# Nanobody edits against a clostridial ATP synthase subunit

The target is an ATP synthase F1 complex delta/epsilon subunit N-terminal domain-containing protein from Clostridia.

Target sequence: MKSFALKILTPERTAFDGIVECLTVTDVNGLVTVLSGHAPMVSVLAPGPLMLLADGKKHIGQTSAGLLHVTREETAVIVDSFEWDAEPKE

Starting nanobody, numbered sequentially along the chain: QVQLVESGGGLVQAGGSLRLSCAVSGRTDSIDAVGWFRQAPGKEREFVATILWNYGVPLYADSVKGRFTISRDTAKNMVFLQMNSLKIEDTALYYCAVIVNRSIFRVGSPSDYDYWGQGTQVTVSS

Every structure and outcome here reflects a computational prediction of the interface rather than a laboratory measurement.

## CDR3 and CDR2 around target Thr33 and Leu35

The first design changes phenylalanine 105 to methionine in the binder's CDR3. Phe105 lies against target Thr33 and Leu35 and shares a backbone hydrogen bond with Thr33. With this edit, predicted binding goes down. Met105 keeps both interactions with Thr33, but neither it nor binder Asp32 now contacts target Leu35. A flexible chain probably covers this patch less well than the ring does.

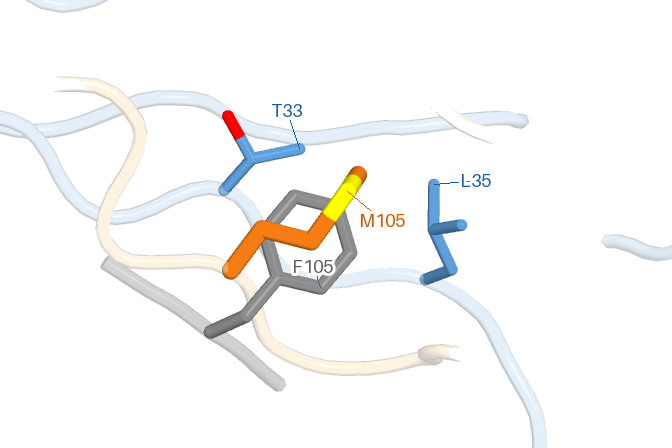
Phenylalanine 105 to methionine near target Thr33 and Leu35, with the old side chain in gray, the new one in orange and target residues in blue. The close-ups each come from a single predicted structure, whose polar contacts are dashed; the text goes by what most predictions agree on, which may be fewer bonds.

The next design changes leucine 52 to methionine in CDR2, where the leucine rests on target Thr33. Introducing this edit is expected to lower binding. Met52 still reaches Thr33, while binder Tyr55 loses contact with target Leu35. The unbranched side chain may fit less snugly, although its own contacts do not explain the result.

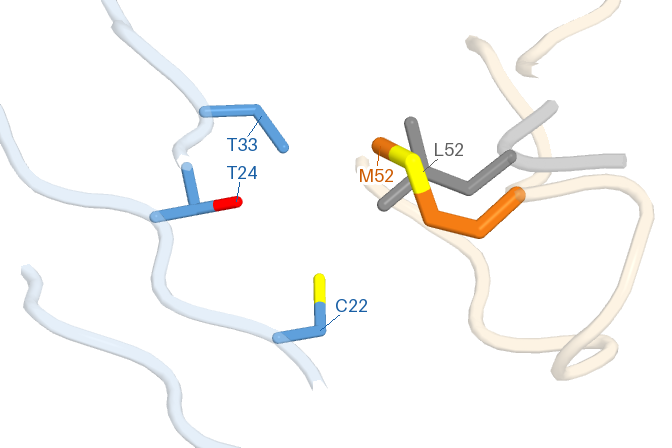
Leucine 52 to methionine, with target Cys22, Thr24 and Thr33.

Also in CDR2, a design changes tyrosine 55 to leucine. Tyr55 touches target Met1, Glu21, Cys22, Leu35 and Leu53 and hydrogen-bonds to the Glu21 backbone. Against the starting design, this variant wins on predicted affinity and becomes the incumbent. Leu55 gives up the hydrogen bond and Leu35 but retains the other contacts. Binder Leu52 gains target Cys22, while binder Arg106 loses a hydrogen bond to target Ser43. The smaller side chain may let CDR2 settle more closely onto this largely nonpolar patch.

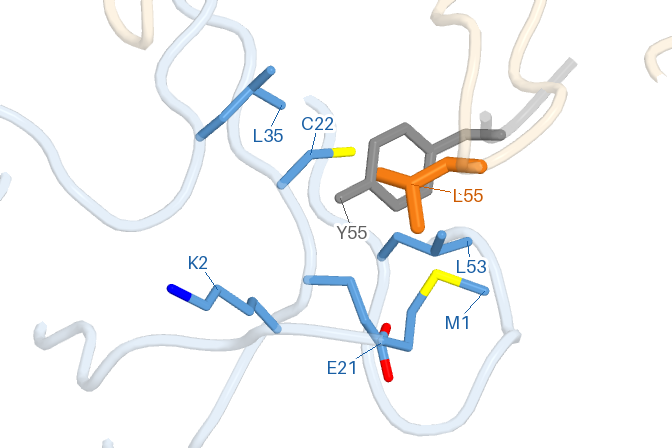
Tyrosine 55 to leucine, with target Met1, Lys2, Glu21, Cys22, Leu35 and Leu53.

With Leu55 carried forward, the next edit is phenylalanine 105 to serine, replacing the ring that covers target Thr33 and Leu35. Judged against the incumbent, it confers diminished predicted binding. Ser105 keeps the backbone bond and adds a hydrogen bond to target His38, and binder Val107 gains a backbone bond with target Leu31. However, the ring's packing is gone, and binder Ile104 loses target Val34, His38 and Met41. The new bonds apparently cannot replace that packing.

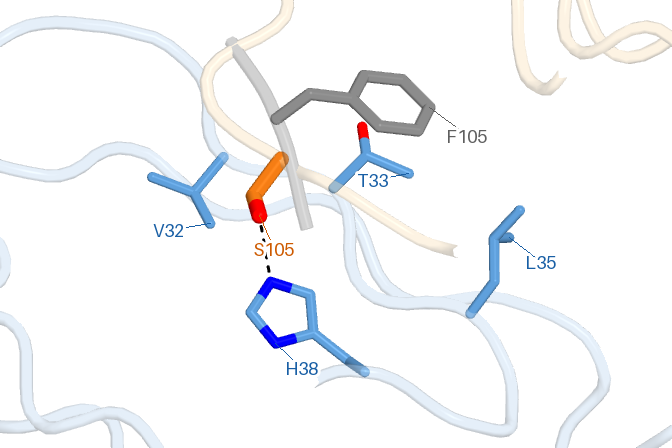
Phenylalanine 105 to serine, with target Val32, Thr33, Leu35 and His38.

Another design changes phenylalanine 105 to threonine, at the same site over target Thr33 and Leu35. Here predicted binding falls sharply. Thr105 keeps the backbone bond, hydrogen-bonds to target His38 and touches target Met41, but no longer packs against Thr33 or Leu35. Binder Leu52, Ser103 and Ile104 lose target Cys22, Leu35 and Val34, respectively. A short polar side chain seems to unsettle the surrounding fit.

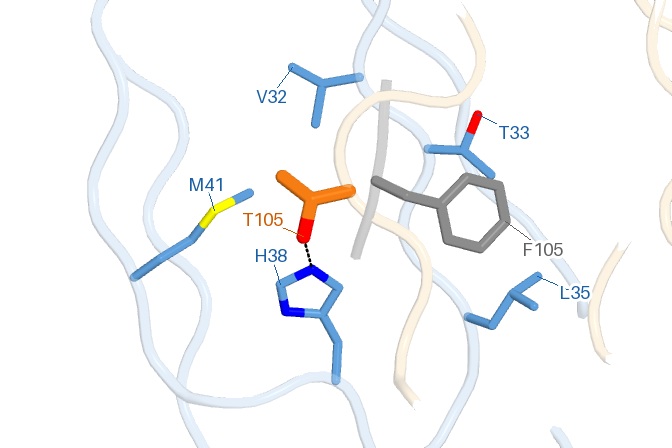
Phenylalanine 105 to threonine, with target Val32, Thr33, Leu35, His38 and Met41.

## CDR2 near target Lys58 and Cys22

At the edge of the interface, a design changes proline 58 to tyrosine. The binder's proline only grazes target Lys58. Introducing the tyrosine is predicted to weaken binding. Tyr58 merely brushes target Lys58 and Glu90. Binder Val57 gains target Met51, but binder Leu52 loses target Cys22 and binder Leu55 loses target Glu21. Proline's constrained backbone may help hold those leucines in place.

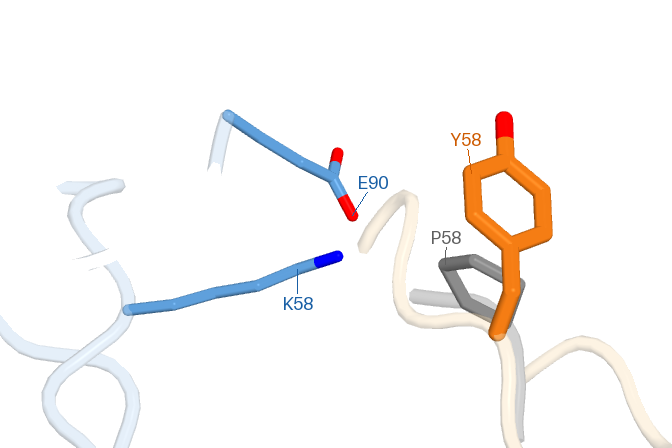
Proline 58 to tyrosine, with target Lys58 and Glu90.

The following design changes leucine 52 to asparagine, where the incumbent's leucine sits against target Cys22 and Thr33. This variant loses heavily to the incumbent on predicted affinity. Asn52 makes only faint contact with either residue, although binder Val57 gains target Leu53 and binder Val107 gains the backbone bond with target Leu31. Asparagine resembles leucine in shape, so the likely cost is a polar amide where nonpolar packing is needed.

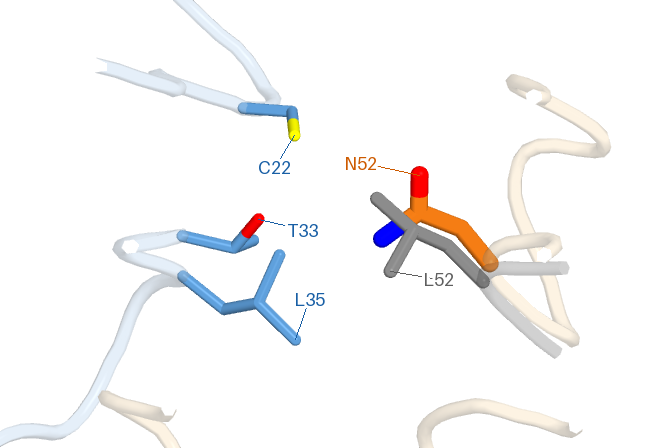
Leucine 52 to asparagine, with target Cys22, Thr33 and Leu35.

## CDR3 along the target's Leu31 to Leu35 stretch

Phenylalanine 105 to methionine is now tested alongside Leu55, again replacing the ring over target Thr33 and Leu35. Relative to the incumbent, the edit confers weaker modelled binding. This time Met105 preserves the ring's contacts and the backbone bond. Binder Val57 gains target Met51 and binder Val107 bonds to the target Leu31 backbone, while binder Arg106 loses target Asn29. These contacts do not clearly explain the decline; methionine's flexibility may be the cost.

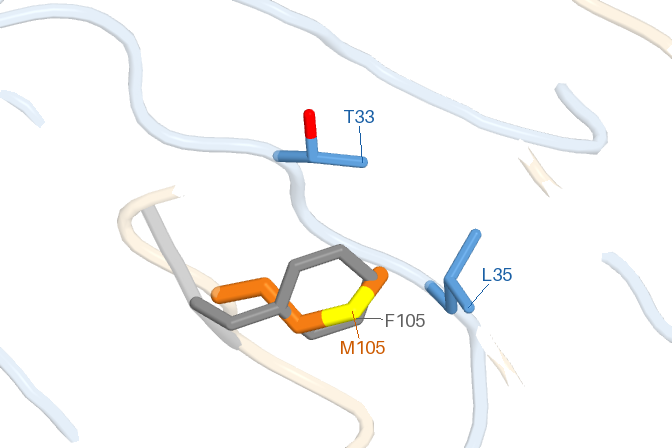
Phenylalanine 105 to methionine in the Leu55 background, with target Thr33 and Leu35.

The next design changes phenylalanine 105 to leucine, on that same Thr33 and Leu35 patch of the target. With this edit, predicted binding goes up, and the design becomes the incumbent. Leu105 retains the Thr33 backbone bond and the Leu35 contact, but no longer packs against Thr33. Binder Ser103 loses its packing with target Leu35 and its hydrogen bonds to the target Gly37 and His38 backbones. The contacts therefore do not account for the gain. Leucine may fit well because it is nonpolar, more compact than phenylalanine and less flexible than methionine.

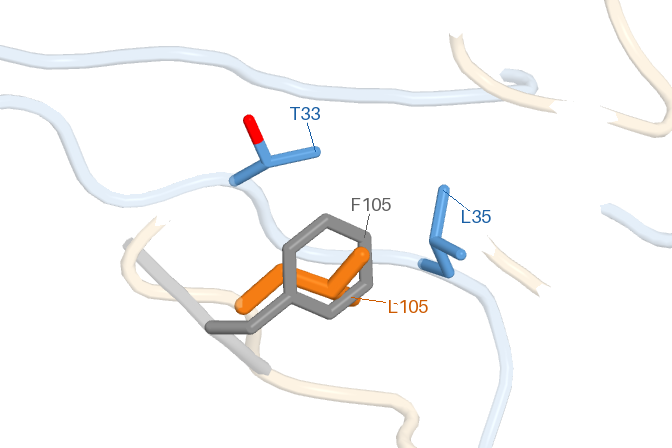
Phenylalanine 105 to leucine, with target Thr33 and Leu35.

With Leu55 and Leu105 in place, a design changes arginine 106 to lysine. Arg106 forms a salt bridge with target Asp27 and lies against target Val32. Introducing lysine is expected to reduce binding. The salt bridge disappears and Lys106 only skims target Leu31 and Val32, though binder Val107 gains the backbone bond with Leu31. Positive charge alone seems insufficient; arginine's reach and broad guanidinium group probably matter.

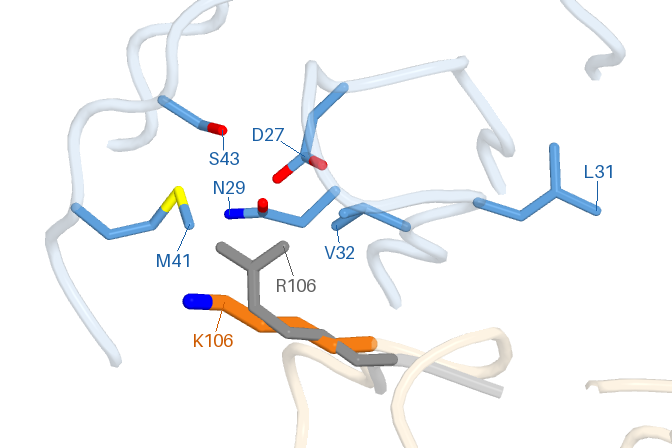
Arginine 106 to lysine, with target Asp27, Asn29, Leu31, Val32, Met41 and Ser43.

Next comes leucine 105 to arginine, replacing the residue that contacts target Leu35 and bonds to the target Thr33 backbone. Against the incumbent, this variant loses by a wide margin on predicted affinity. The binder cannot be placed reliably, so its new contacts are unknown. A long, charged side chain is plausibly a poor partner for Leu35.

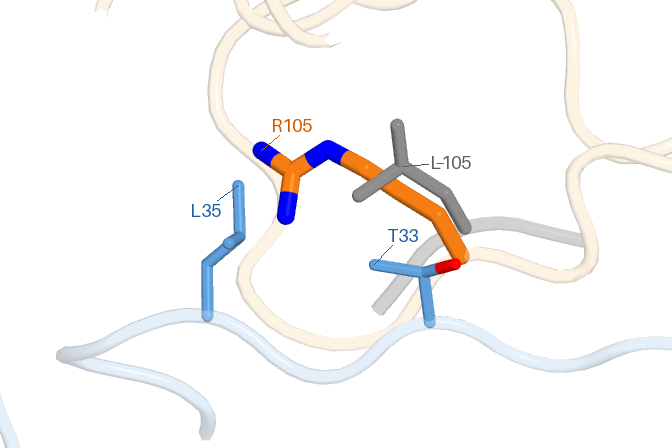
Leucine 105 to arginine, with target Thr33 and Leu35.

Earlier in CDR3, a design changes arginine 102 to leucine. Arg102 has only marginal contact with target Leu35. Judged against the incumbent, the edit confers greatly diminished predicted binding. Leu102 is just as peripheral, while binder Ser103 and Ile104 gain target His38 and binder Val107 gains the backbone bond with target Leu31. The contacts offer no explanation; arginine may support the loop's shape or supply a useful charge.

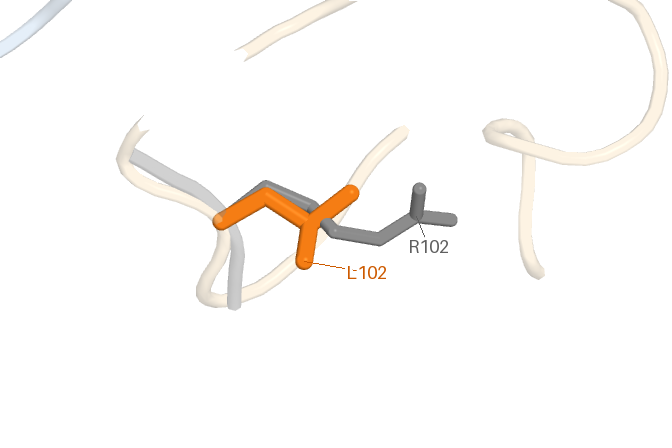
Close-up of arginine 102 to leucine, with no target residue near enough to be drawn.

## CDR2 over target Met51, Cys22 and Thr33

A design changes valine 57 to leucine, where the incumbent's valine lightly touches target Met51 and Leu53. With this edit, modelled binding drops. Leu57 makes fuller contact with Met51, but binder Leu52 loses target Cys22 and binder Leu59 loses target Thr24. The longer side chain may hold its neighbors away from the target.

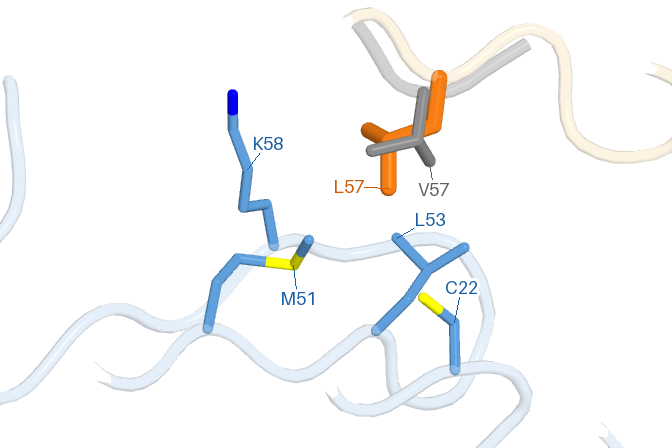
Valine 57 to leucine, with target Cys22, Met51, Leu53 and Lys58.

Leucine 52 to asparagine is now tested alongside Leu105, again removing the leucine that rests on target Cys22 and Thr33. Introducing it is predicted to lower binding severely. No dependable arrangement of the complex emerges, so contacts cannot be assigned. The result is consistent with a need for a nonpolar side chain here.

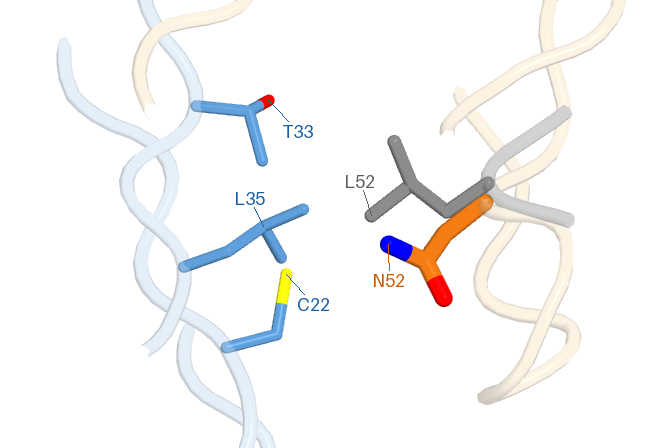
Leucine 52 to asparagine in the Leu105 background, with target Cys22, Thr33 and Leu35.

Another design changes leucine 52 to tyrosine, at the same contact with target Cys22 and Thr33. This variant falls far behind the incumbent on predicted affinity. Its placement is also too uncertain to interpret. The bulky ring and its hydroxyl may not fit the space that leucine occupies.

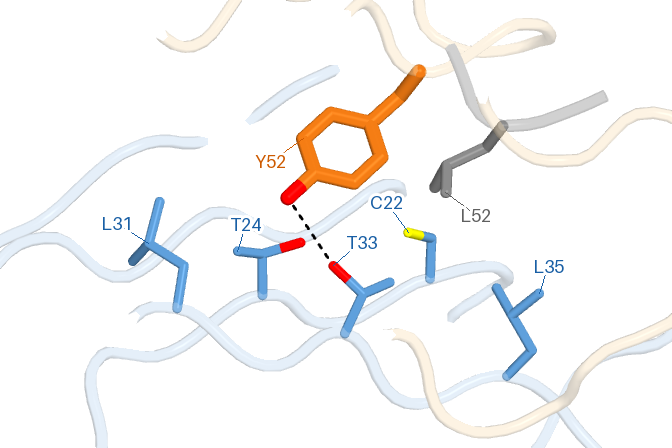
Leucine 52 to tyrosine, with target Cys22, Thr24, Leu31, Thr33 and Leu35.

The next edit, leucine 52 to isoleucine, puts an isomer at the site facing target Cys22 and Thr33. It confers essentially no change in predicted binding, and the incumbent keeps Leu52. Ile52 retains Thr33 and exchanges Cys22 for target Leu35. A branched, nonpolar side chain of this size seems to be what matters.

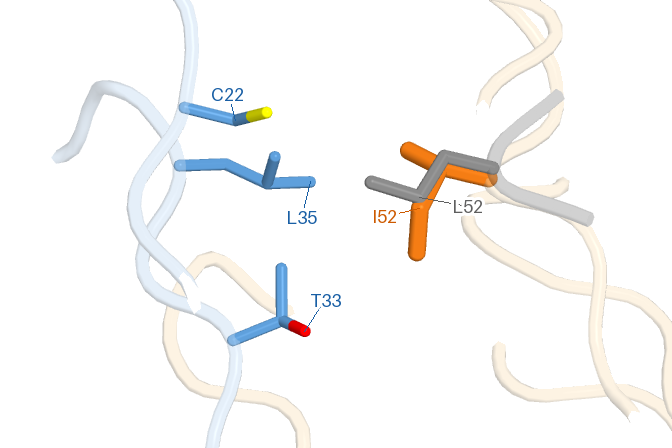
Leucine 52 to isoleucine, with target Cys22, Thr33 and Leu35.

## CDR3 beside the target's Leu35 to Ala39 loop

A design changes serine 103 to tryptophan. Ser103 shares a backbone hydrogen bond with target Leu35. With this edit, predicted binding goes down steeply. Trp103 keeps that bond, adds a backbone bond with target Ser36 and lies against target Ser36 and His38. The added contacts do not explain the loss, but so large a ring may strain the loops around it.

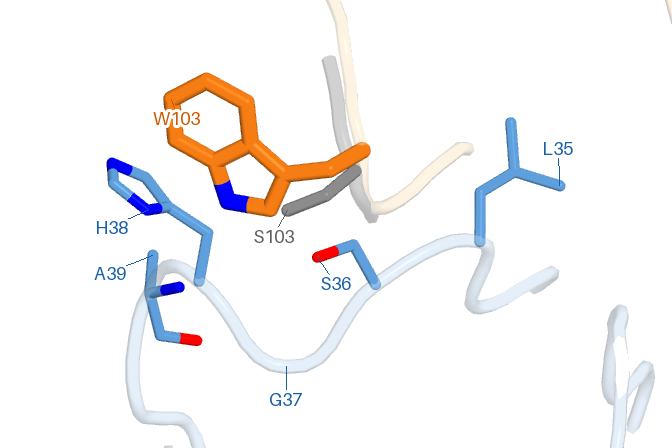
Serine 103 to tryptophan, with target Leu35, Ser36, Gly37, His38 and Ala39.

## The resulting interface

The best design carries tyrosine 55 to leucine and phenylalanine 105 to leucine. It is predicted to bind better than the starting nanobody, and its interface is modelled with moderate confidence.

Final sequence: QVQLVESGGGLVQAGGSLRLSCAVSGRTDSIDAVGWFRQAPGKEREFVATILWNLGVPLYADSVKGRFTISRDTAKNMVFLQMNSLKIEDTALYYCAVIVNRSILRVGSPSDYDYWGQGTQVTVSS

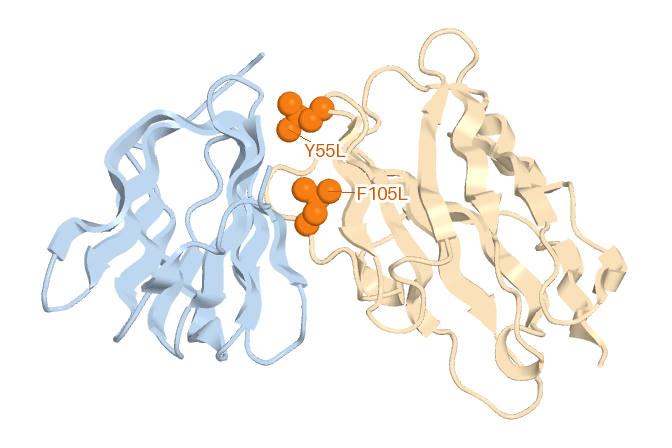
The whole final complex, with the target in pale blue, the binder in pale orange and the side chains that differ from the start as orange spheres.

The predictions favor a CDR3 that pairs with the target backbone, through binder Ser103 at target Leu35 and binder Leu105 at target Thr33. Position 105 does best with leucine, followed by phenylalanine. Serine is better than tryptophan at 103, and arginine is better than lysine at 106, where it bridges to target Asp27. Binder Ile104 covers target Val34, Met41 and Val70, and binder Val107 covers target Leu31, although neither position is varied.

In CDR2, the predictions favor moderately sized, branched, nonpolar side chains: leucine or isoleucine at 52 over target Thr33, and leucine at 55 against target Met1, Glu21, Cys22 and Leu53. Binder Leu59, also not varied, adds contact with target Thr24. Binder Val57, Pro58 and Arg102 are worth retaining despite their slight contact with the target.

The predictions disfavor methionine at 52 or 105, asparagine or tyrosine at 52, and polar or charged residues at 105. They also caution against adding bulk simply to gain contacts, since both edits that improve predicted binding replace an aromatic ring with a smaller leucine.